# Designing a minibinder for 6-phosphogluconolactonase

The target is 6-phosphogluconolactonase from unclassified Candidatus Eisenbacteria.

Target sequence: MPAHVFEDADALAAAAAERVVAAAGEAIAARGRFDLGLSGGTTPAGLYRRLGGAWRERVDWGRVRVWFADERAVPPGDPQSAFRLARETLIDPAGVPARNVHRMKGEYPDLAVAVAEYEAHLVAPLDLLVLGVGPDGHTASLFPGSPLLAERSRRVGLVEDSPKPPPRRITVTPRVLDEARVVLVLATGPEKAAAVARALEGEAAPNEVPARLVRGRDWYIDRAAASGLRRAG

Starting binder: QQMSLAEFVRRLRRQHQQQPLTRDDVAQALRDQFGINNPDNDDRVQKLAMVLLYYAQNEDMDLDDLDDDAEDILRRLQQ

Predicted complex (target, then binder):
């Protein structure tokens, strides 16, 4: 399945917002609810600002439940928190009811407790899961070489040794990625070009390039991130 | 009316002071108190029991922080 290539990050964010609006409408019509999974990062933030801004009236936010793909082991007010990013750019501006927002509790002193709680609460399948891609090919907090890449039963896991700070994180597992009805993978900028090419056109296993777990899903990338692709045109 | 999880944890705290509780103790108390009988829920019951035991063991933790997520989990276990 070919990647969707956009002129720049702004065009990408607008197209991604349209994709989310379409998926929300379909899910709400079919099941009365839209279970939306969010990642942190600069590219997803651009999408969130549009959804919480100009696109705000195009989604029935009262029927949306917000879940997270991963979270850093920091308080929810920390600048590194995926929840803080989502709250400021989407949740508060769109008026998502607080009872429908389900953050990973990265501040718990015992993160195994936070993982157990989130796994007991998480619905499956998510209707749409937003993911980014790191320059090393990671997605969510599933890093190259992580034992969580072999996890087939549990839906939520603990990362103890992330190569990027902070070292401890909570993440969904490959099972959640596989189960999600729609996976929207976002990448912008030239620093992502090698990872995007390896994920979409390379031959490496997911243990080396975790984003290959989602290579057949909906990739929205800008021209700079697409610059290493043979087939992007 | 159904006992809140905060009130349930207050009871667990009193019991834990008298004799240390295990996760299995809390899981069974959950089943008994809230009428959870479906064995397909056993894994989810154990996870909620782990959370509630953590609050019972750590009396400094504010039971106001035992929040809507835990109550949502309980509601799903009762379905």
């Amino acid at each position: 399945m070919p990647a969707h290539v956009f002129e720049d990050a702004d065009a990408l964010a607008a197209a991604a917002a349209e994709r989310v609006v379409a998926a929300a409408g379909e899910a709400i019509a079919a099941r009365g609810r839209f279970d939306l999974g969010l990642s942190g990062g600069t590219t997803p933030a651009g999408l969130y600002r549009r959804l919480g801004g100009a696109w705000r009236e195009r989604v029935d936010w009262g029927r949306v439940r917000v879940w997270f793909a991963d979270e850093r082991a920091v308080p929810p007010g920390d600048p590194q928190s995926a929840f803080r990013l989502a709250r400021e750019t989407l949740i508060d501006p769109a008026g998502v009811p607080a009872r429908n927002v389900h953050r990973m509790k990265g501040e718990y002193p015992d993160l195994a407790v936070a993982v157990a709680e989130y796994e007991a609460h998480l619905v499956a399948p998510l209707d749409l899961l937003v993911l980014g891609v790191g320059p090393d090919g990671h997605t969510a907090s599933l890093f190259p070489g992580s034992p969580l890449l072999a996890e087939r039963s549990r839906r939520v896991g603990l990362v103890e040794d992330s190569p990027k700070p902070p070292p401890r994180r909570i993440t969904v597992t490959p099972r959640v990625l596989d189960e999600a009805r729609v996976v929207l993978v976002l990448a912008t900028g030239p620093e992502k070009a090698a990872a995007v090419a390896r994920a979409l056109e390379g031959e490496a296993a997911p243990n080396e390039v975790p984003a290959r777990l989602v290579r057949g899903r909906d990739w929205y990338i800008d021209r700079a991130a697409a610059s290493g692709l043979r087939r992007a045109g | 009316q159904q006992m809140s999880l905060a009130e349930f944890v207050r009871r667990l705290r009193r019991q834990h002071q008298q004799q240390p509780l295990t996760r299995d103790d809390v899981a069974q108390a959950l089943r008994d108190q809230f009428g959870i009988n479906n064995p397909d829920n056993d894994d989810r019951v154990q996870k909620l029991a782990m959370v509630l035991l953590y609050y019972a063991q750590n009396e400094d933790m504010d039971l106001d922080d035992l929040d809507d997520d835990a109550e949502d989990i309980l509601r799903r276990l009762q379905q």

All structures and binding effects here are model predictions, and experiments might show otherwise.

## Trial 1

Problem: The binder's loop residue Leu66 has no stable contact with the target. What does p.Leu66Ala do?

Solution: The modelled interaction gets stronger, and this variant becomes the current lead. Ala66 grazes the target's Lys105 and Glu117. The binder's Tyr55 gains a hydrogen bond to Glu117, while its Val51 and Tyr54 each lose a contact. A smaller side chain may let the loop settle differently.

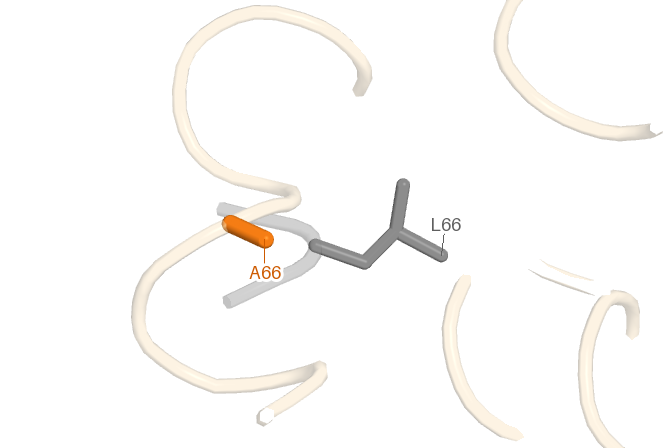
The p.Leu66Ala site, with no target residue near enough to draw; close-ups show old side chains in gray, new ones in orange and target residues in blue. The close-ups each come from a single predicted structure, whose polar contacts are dashed; the discussion ignores those that don't recur across predictions.

## Trial 2

Problem: In binder helix 3, Lys47 lies against the target's Ala116, Glu119 and Ala120, forming a salt bridge with Glu119 but sitting near positive Arg154. In helix 4, Ala70 brushes the target's Glu117 and Arg75 makes no lasting contact. How does p.Lys47Leu + p.Ala70Leu + p.Arg75Glu fare?

Solution: Binding is more likely, by the model, and all three substitutions are carried forward. Leu47 keeps the same three neighbors, shedding both the salt bridge and the repulsion. Leu70 rests against Glu117, while Glu75 stays uninvolved. The binder's Met50 and Val51 gain contacts, though Tyr55 loses its bond to Glu117. Better nonpolar packing is plausible, but no single substitution can be credited.

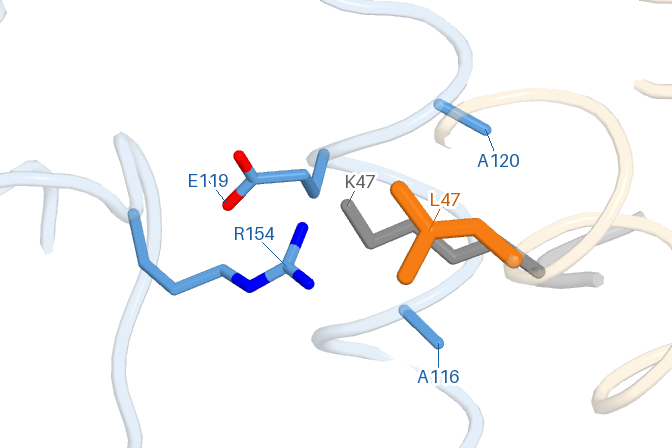
The p.Lys47Leu site with target Ala116, Glu119, Ala120 and Arg154.

## Trial 3

Problem: The binder's Arg44 hydrogen-bonds to the backbone of target Ala120, Tyr55 hydrogen-bonds to target Tyr108, and Ile73 sits against target Ala120 and His121. What follows from p.Arg44Glu + p.Tyr55Phe + p.Ile73Tyr?

Solution: The variant is far less likely to bind, by the model, and cannot be placed reliably on the target. Glutamate cannot donate arginine's hydrogen bond, and tyrosine may crowd position 73, but the trial does not separate the three substitutions.

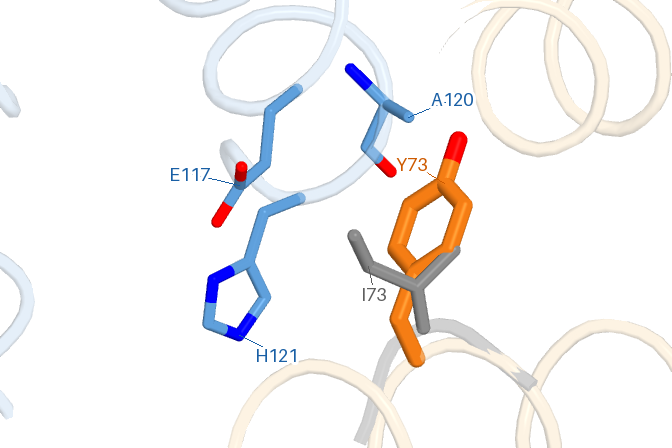
The p.Ile73Tyr variant overlaid on the earlier pose, with target Glu117, Ala120 and His121.

## Trial 4

Problem: Along the target's helix, binder Leu47 covers Ala116, Glu119 and Ala120; Val51 meets Val113, Ala116 and Glu117; and Leu70 meets Glu117. What about p.Leu47Glu + p.Val51Ile + p.Leu70Phe?

Solution: The modelled interaction gets much weaker, with no dependable arrangement of the complex. Glu47 would put a negative charge beside the target's Glu119, and the two larger side chains might not fit.

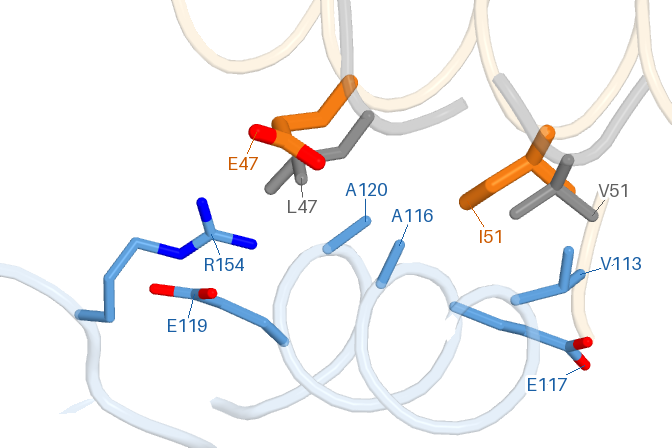
The p.Val51Ile and p.Leu47Glu sites with target Val113, Ala116, Glu117, Glu119, Ala120 and Arg154.

## Trial 5

Problem: The binder's Met50 touches target Ala112 and Ala116, and its Leu70 touches target Glu117. Does p.Met50Lys + p.Leu70Val change things?

Solution: Predicted binding is essentially unchanged, so the current lead stays. Both new residues keep the old contacts. Lysine's hydrocarbon stem probably stands in for methionine, and valine seems large enough to reach Glu117.

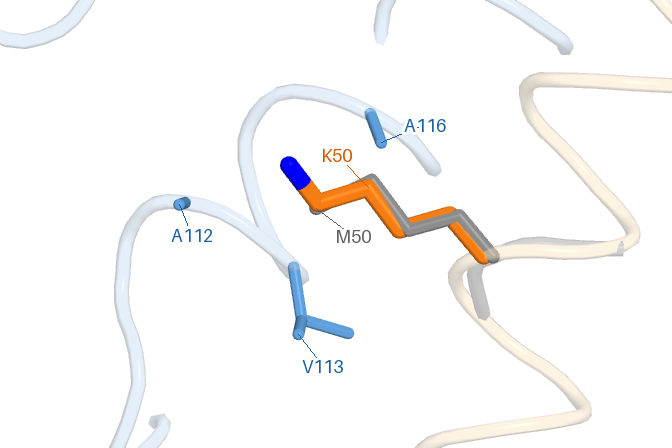
The p.Met50Lys site with target Ala112, Val113 and Ala116.

## Trial 6

Problem: Binder Leu47 spans target Ala116, Glu119 and Ala120, and Tyr55 bonds to target Tyr108. Binder Arg76, near the target's like-charged Arg65, hydrogen-bonds to the backbone of His121. What is the effect of p.Leu47Ala + p.Tyr55Leu + p.Arg76Asn?

Solution: This combination weakens the modelled interaction. Ala47 reaches only Ala116, Leu55 and Asn76 make no steady contact, and the binder's Arg44 loses its bond to Ala120. The shorter side chains probably leave too little touching the target.

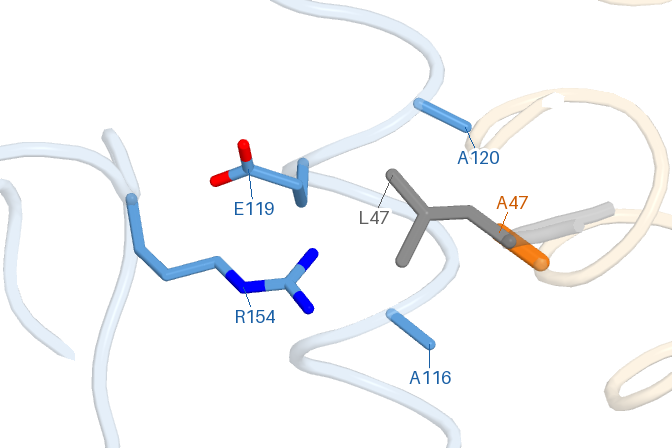
The p.Leu47Ala site with target Ala116, Glu119, Ala120 and Arg154.

## Trial 7

Problem: The binder's Leu47 and Met50 share target Ala116, with Leu47 also meeting Glu119 and Ala120, and Met50 meeting Ala112. How does p.Leu47Trp + p.Met50Arg turn out?

Solution: By the model, binding becomes much less likely, and no trustworthy pose emerges. Since lysine is tolerated at position 50 in trial 5, tryptophan's bulk is the likelier problem, though arginine may contribute.

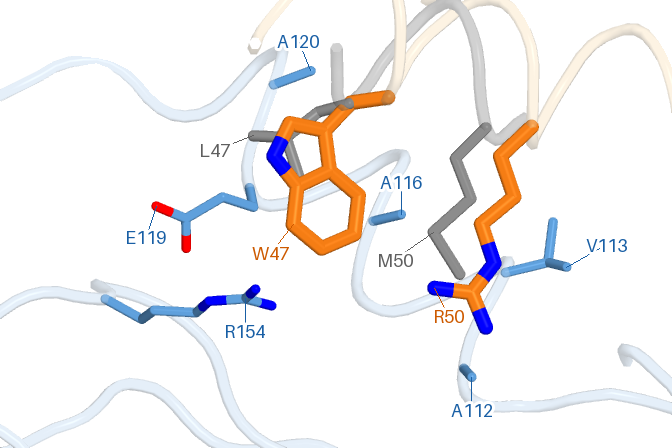
The p.Leu47Trp and p.Met50Arg sites with target Ala112, Val113, Ala116, Glu119, Ala120 and Arg154.

## Trial 8

Problem: Tyr54, in binder helix 3, rests against the target's Asp110 and Val113. What does p.Tyr54Met do?

Solution: The modelled interaction gets far weaker. Met54 keeps Val113 but trades Asp110 for Tyr108 and Pro109, and the binder's Met61 reaches Tyr108. At the helix's other end, binder Asp43 loses a salt bridge to target Arg154, and Arg44 no longer lies against Ala120. The tyrosine may help seat the whole helix.

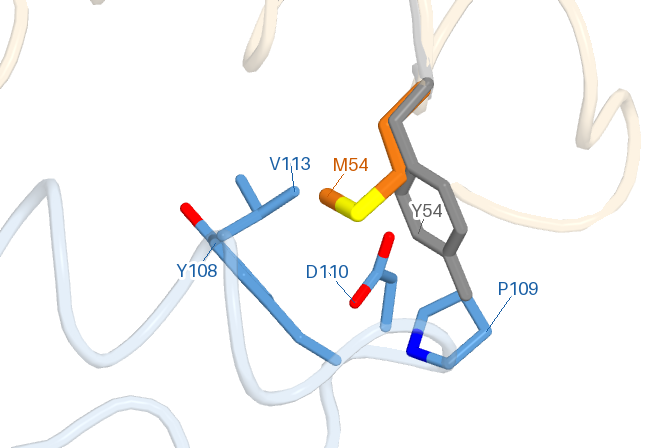
The p.Tyr54Met site, with the old binder overlaid on the new pose, and target Tyr108, Pro109, Asp110 and Val113.

## Trial 9

Problem: Binder Leu47 contacts target Ala116, Glu119 and Ala120, while Tyr54 contacts target Asp110 and Val113. What comes of p.Leu47Met + p.Tyr54Phe?

Solution: The pair is less likely to bind, by the model. Met47 adds the target's Arg154 to its neighbors, Phe54 swaps Asp110 for Pro109, and the binder's Met50 and Val51 both lose Ala116. Central packing appears to loosen, and either substitution could be responsible.

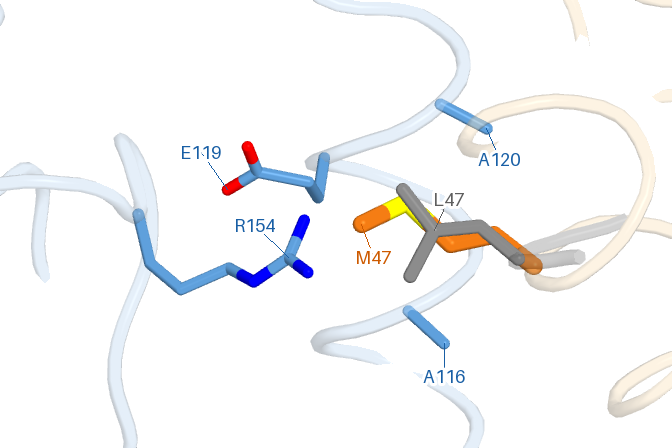
The p.Leu47Met site with target Ala116, Glu119, Ala120 and Arg154.

## Trial 10

Problem: The binder's Tyr54 lies on target Asp110 and Val113, while Tyr55 and Arg76 hydrogen-bond to target Tyr108 and the His121 backbone, respectively. How does p.Tyr54Met + p.Tyr55Leu + p.Arg76Asn compare with the current lead?

Solution: A weaker modelled interaction results, and the binder shifts position. Met54 meets Ala112 and Val113, Leu55 meets Val113, and Asn76 has no stable partner. The binder's Asn58 and Met61 find target Asp110 and Tyr108, but its Leu47 loses Ala116. The new contacts may partly compensate, since the decline is smaller than with p.Tyr54Met alone.

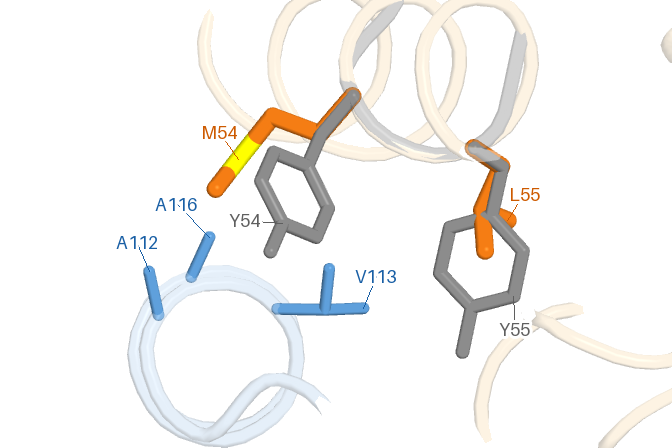
The p.Tyr54Met and p.Tyr55Leu sites, with the old binder overlaid on the new pose, and target Ala112, Val113 and Ala116.

## Trial 11

Problem: Binder Leu47 sits on target Ala116, Glu119 and Ala120, and Arg76 bonds to the backbone of target His121. What happens with p.Leu47Ile + p.Arg76Lys?

Solution: The modelled interaction weakens sharply. Ile47 loses Glu119, and Lys76 only skims His121. The binder's Arg44 also loses its backbone hydrogen bond and Asp43 its salt bridge, although Met61 reaches target Tyr108. Both substitutions preserve chemical class, suggesting that shape and reach matter at one or both sites.

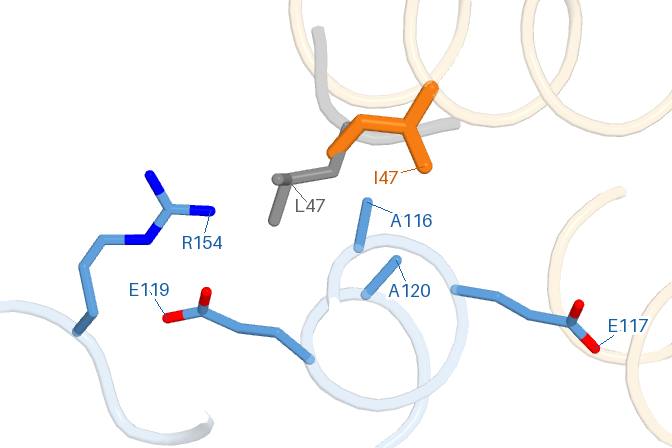
The p.Leu47Ile site with target Ala116, Glu117, Glu119, Ala120 and Arg154.

## Trial 12

Problem: The binder's Leu47 touches target Ala116, Glu119 and Ala120. What does p.Leu47Met do alone?

Solution: Binding is far less likely, by the model. Met47 keeps all three neighbors and adds Arg154, so the contacts explain neither the decline nor why it exceeds that in trial 9. Leucine's branched, less flexible side chain may simply fit better.

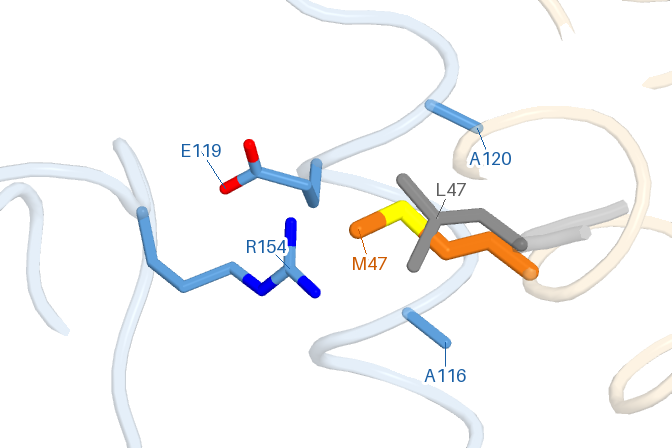
The p.Leu47Met site with target Ala116, Glu119, Ala120 and Arg154.

## Trial 13

Problem: Arg31, in binder helix 2, has no regular contact with the target, while binder Tyr55 hydrogen-bonds to target Tyr108. What is the result of p.Arg31Lys + p.Tyr55Phe?

Solution: The modelled interaction gets stronger, making this the current lead. Lys31 remains uninvolved, and Phe55 nestles against Tyr108 without the hydrogen bond. Ring contact seems sufficient, although an indirect effect of Lys31 cannot be excluded. Phe55 also appears in trial 3, which points toward the other two substitutions as the trouble there.

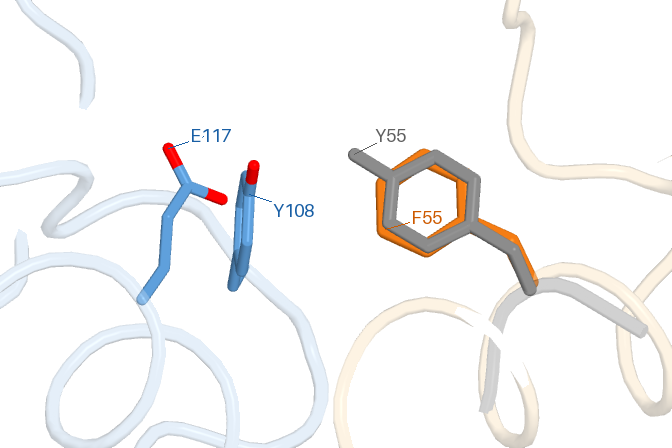
The p.Tyr55Phe site with target Tyr108 and Glu117.

## Trial 14

Problem: Binder Phe55 touches target Tyr108. Asp69, in binder helix 4, hydrogen-bonds to the target's His102, forms a salt bridge with Lys105 and touches His121, with negative Glu117 nearby. How does p.Phe55Ala + p.Asp69Glu perform?

Solution: The model makes this variant much less likely to bind. Ala55 loses contact with the target, and Glu69 keeps the salt bridge and His121 but loses the bond to His102. The missing ring, the longer acid or both could be responsible.

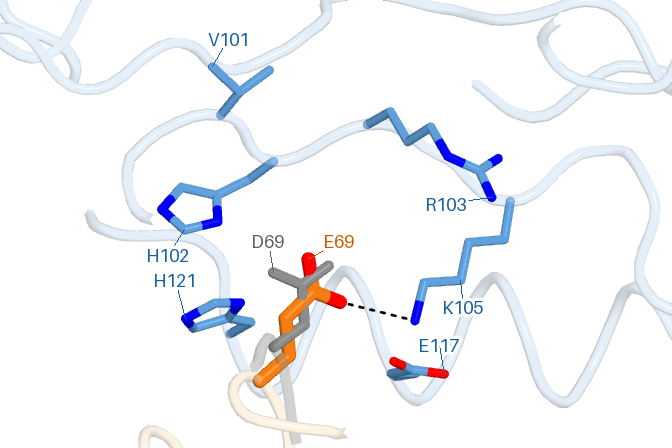
The p.Asp69Glu site with target Val101, His102, Arg103, Lys105, Glu117 and His121.

## Trial 15

Problem: Asp43, in binder helix 3, forms a salt bridge with the target's Arg154. What does p.Asp43Gln do?

Solution: The modelled interaction stays about as strong, and the current lead is retained. Gln43 only brushes the target's Glu119, Ser153 and Arg154. The salt bridge appears dispensable, perhaps because nearby Glu119 offsets the benefit of a negative charge.

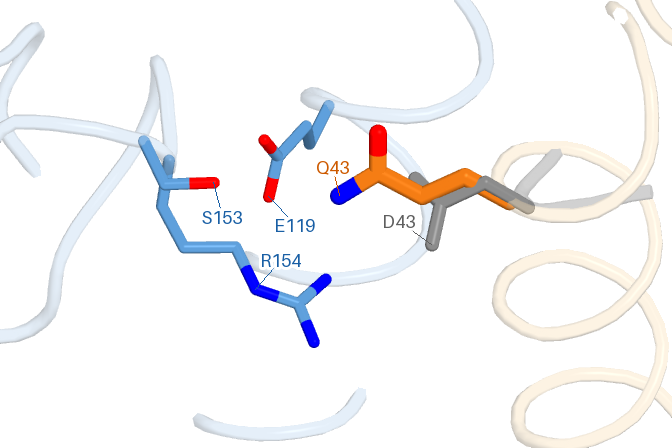
The p.Asp43Gln site with target Glu119, Ser153 and Arg154.

## What this target wants from a binder

The best design comes from trial 13 and carries p.Arg31Lys + p.Lys47Leu + p.Tyr55Phe + p.Leu66Ala + p.Ala70Leu + p.Arg75Glu. Its interface is confidently predicted, and by the model it is far more likely to bind than the starting design.

Final binder: QQMSLAEFVRRLRRQHQQQPLTRDDVAQALKDQFGINNPDNDDRVQLLAMVLLYFAQNEDMDLDDADDDLEDILERLQQ

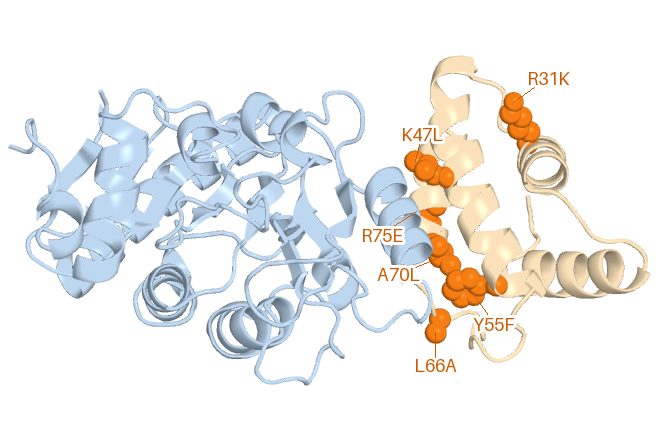
The final complex, with the target in pale blue, the binder in pale orange and side chains that differ from the start as orange spheres.

The predictions favor nonpolar side chains from binder helix 3 against the target helix running from Ala112 to His121. Leucine suits position 47, beside Met50 and Val51. Tyr54 covers the target's Asp110 and Val113, and an aromatic ring at 55, preferably phenylalanine, meets its Tyr108.

Around this patch, the predictions favor keeping binder Arg44 and Arg76 for hydrogen bonds to the target backbone, Asp69 for target His102 and Lys105, and Ile73 against target Ala120 and His121, though none is tested alone. Binder Asp67 and Asp68 add salt bridges to target Lys105 and Arg99, and Asp72 bonds to His121. Alanine is preferred to leucine at binder position 66, while positions 43, 50 and 70 allow some variation.

The predictions disfavor methionine at 47 or 54 most directly. Every other replacement of Leu47, and every loss of the ring at 55, also occurs in a variant with weaker predicted binding, though always alongside other substitutions.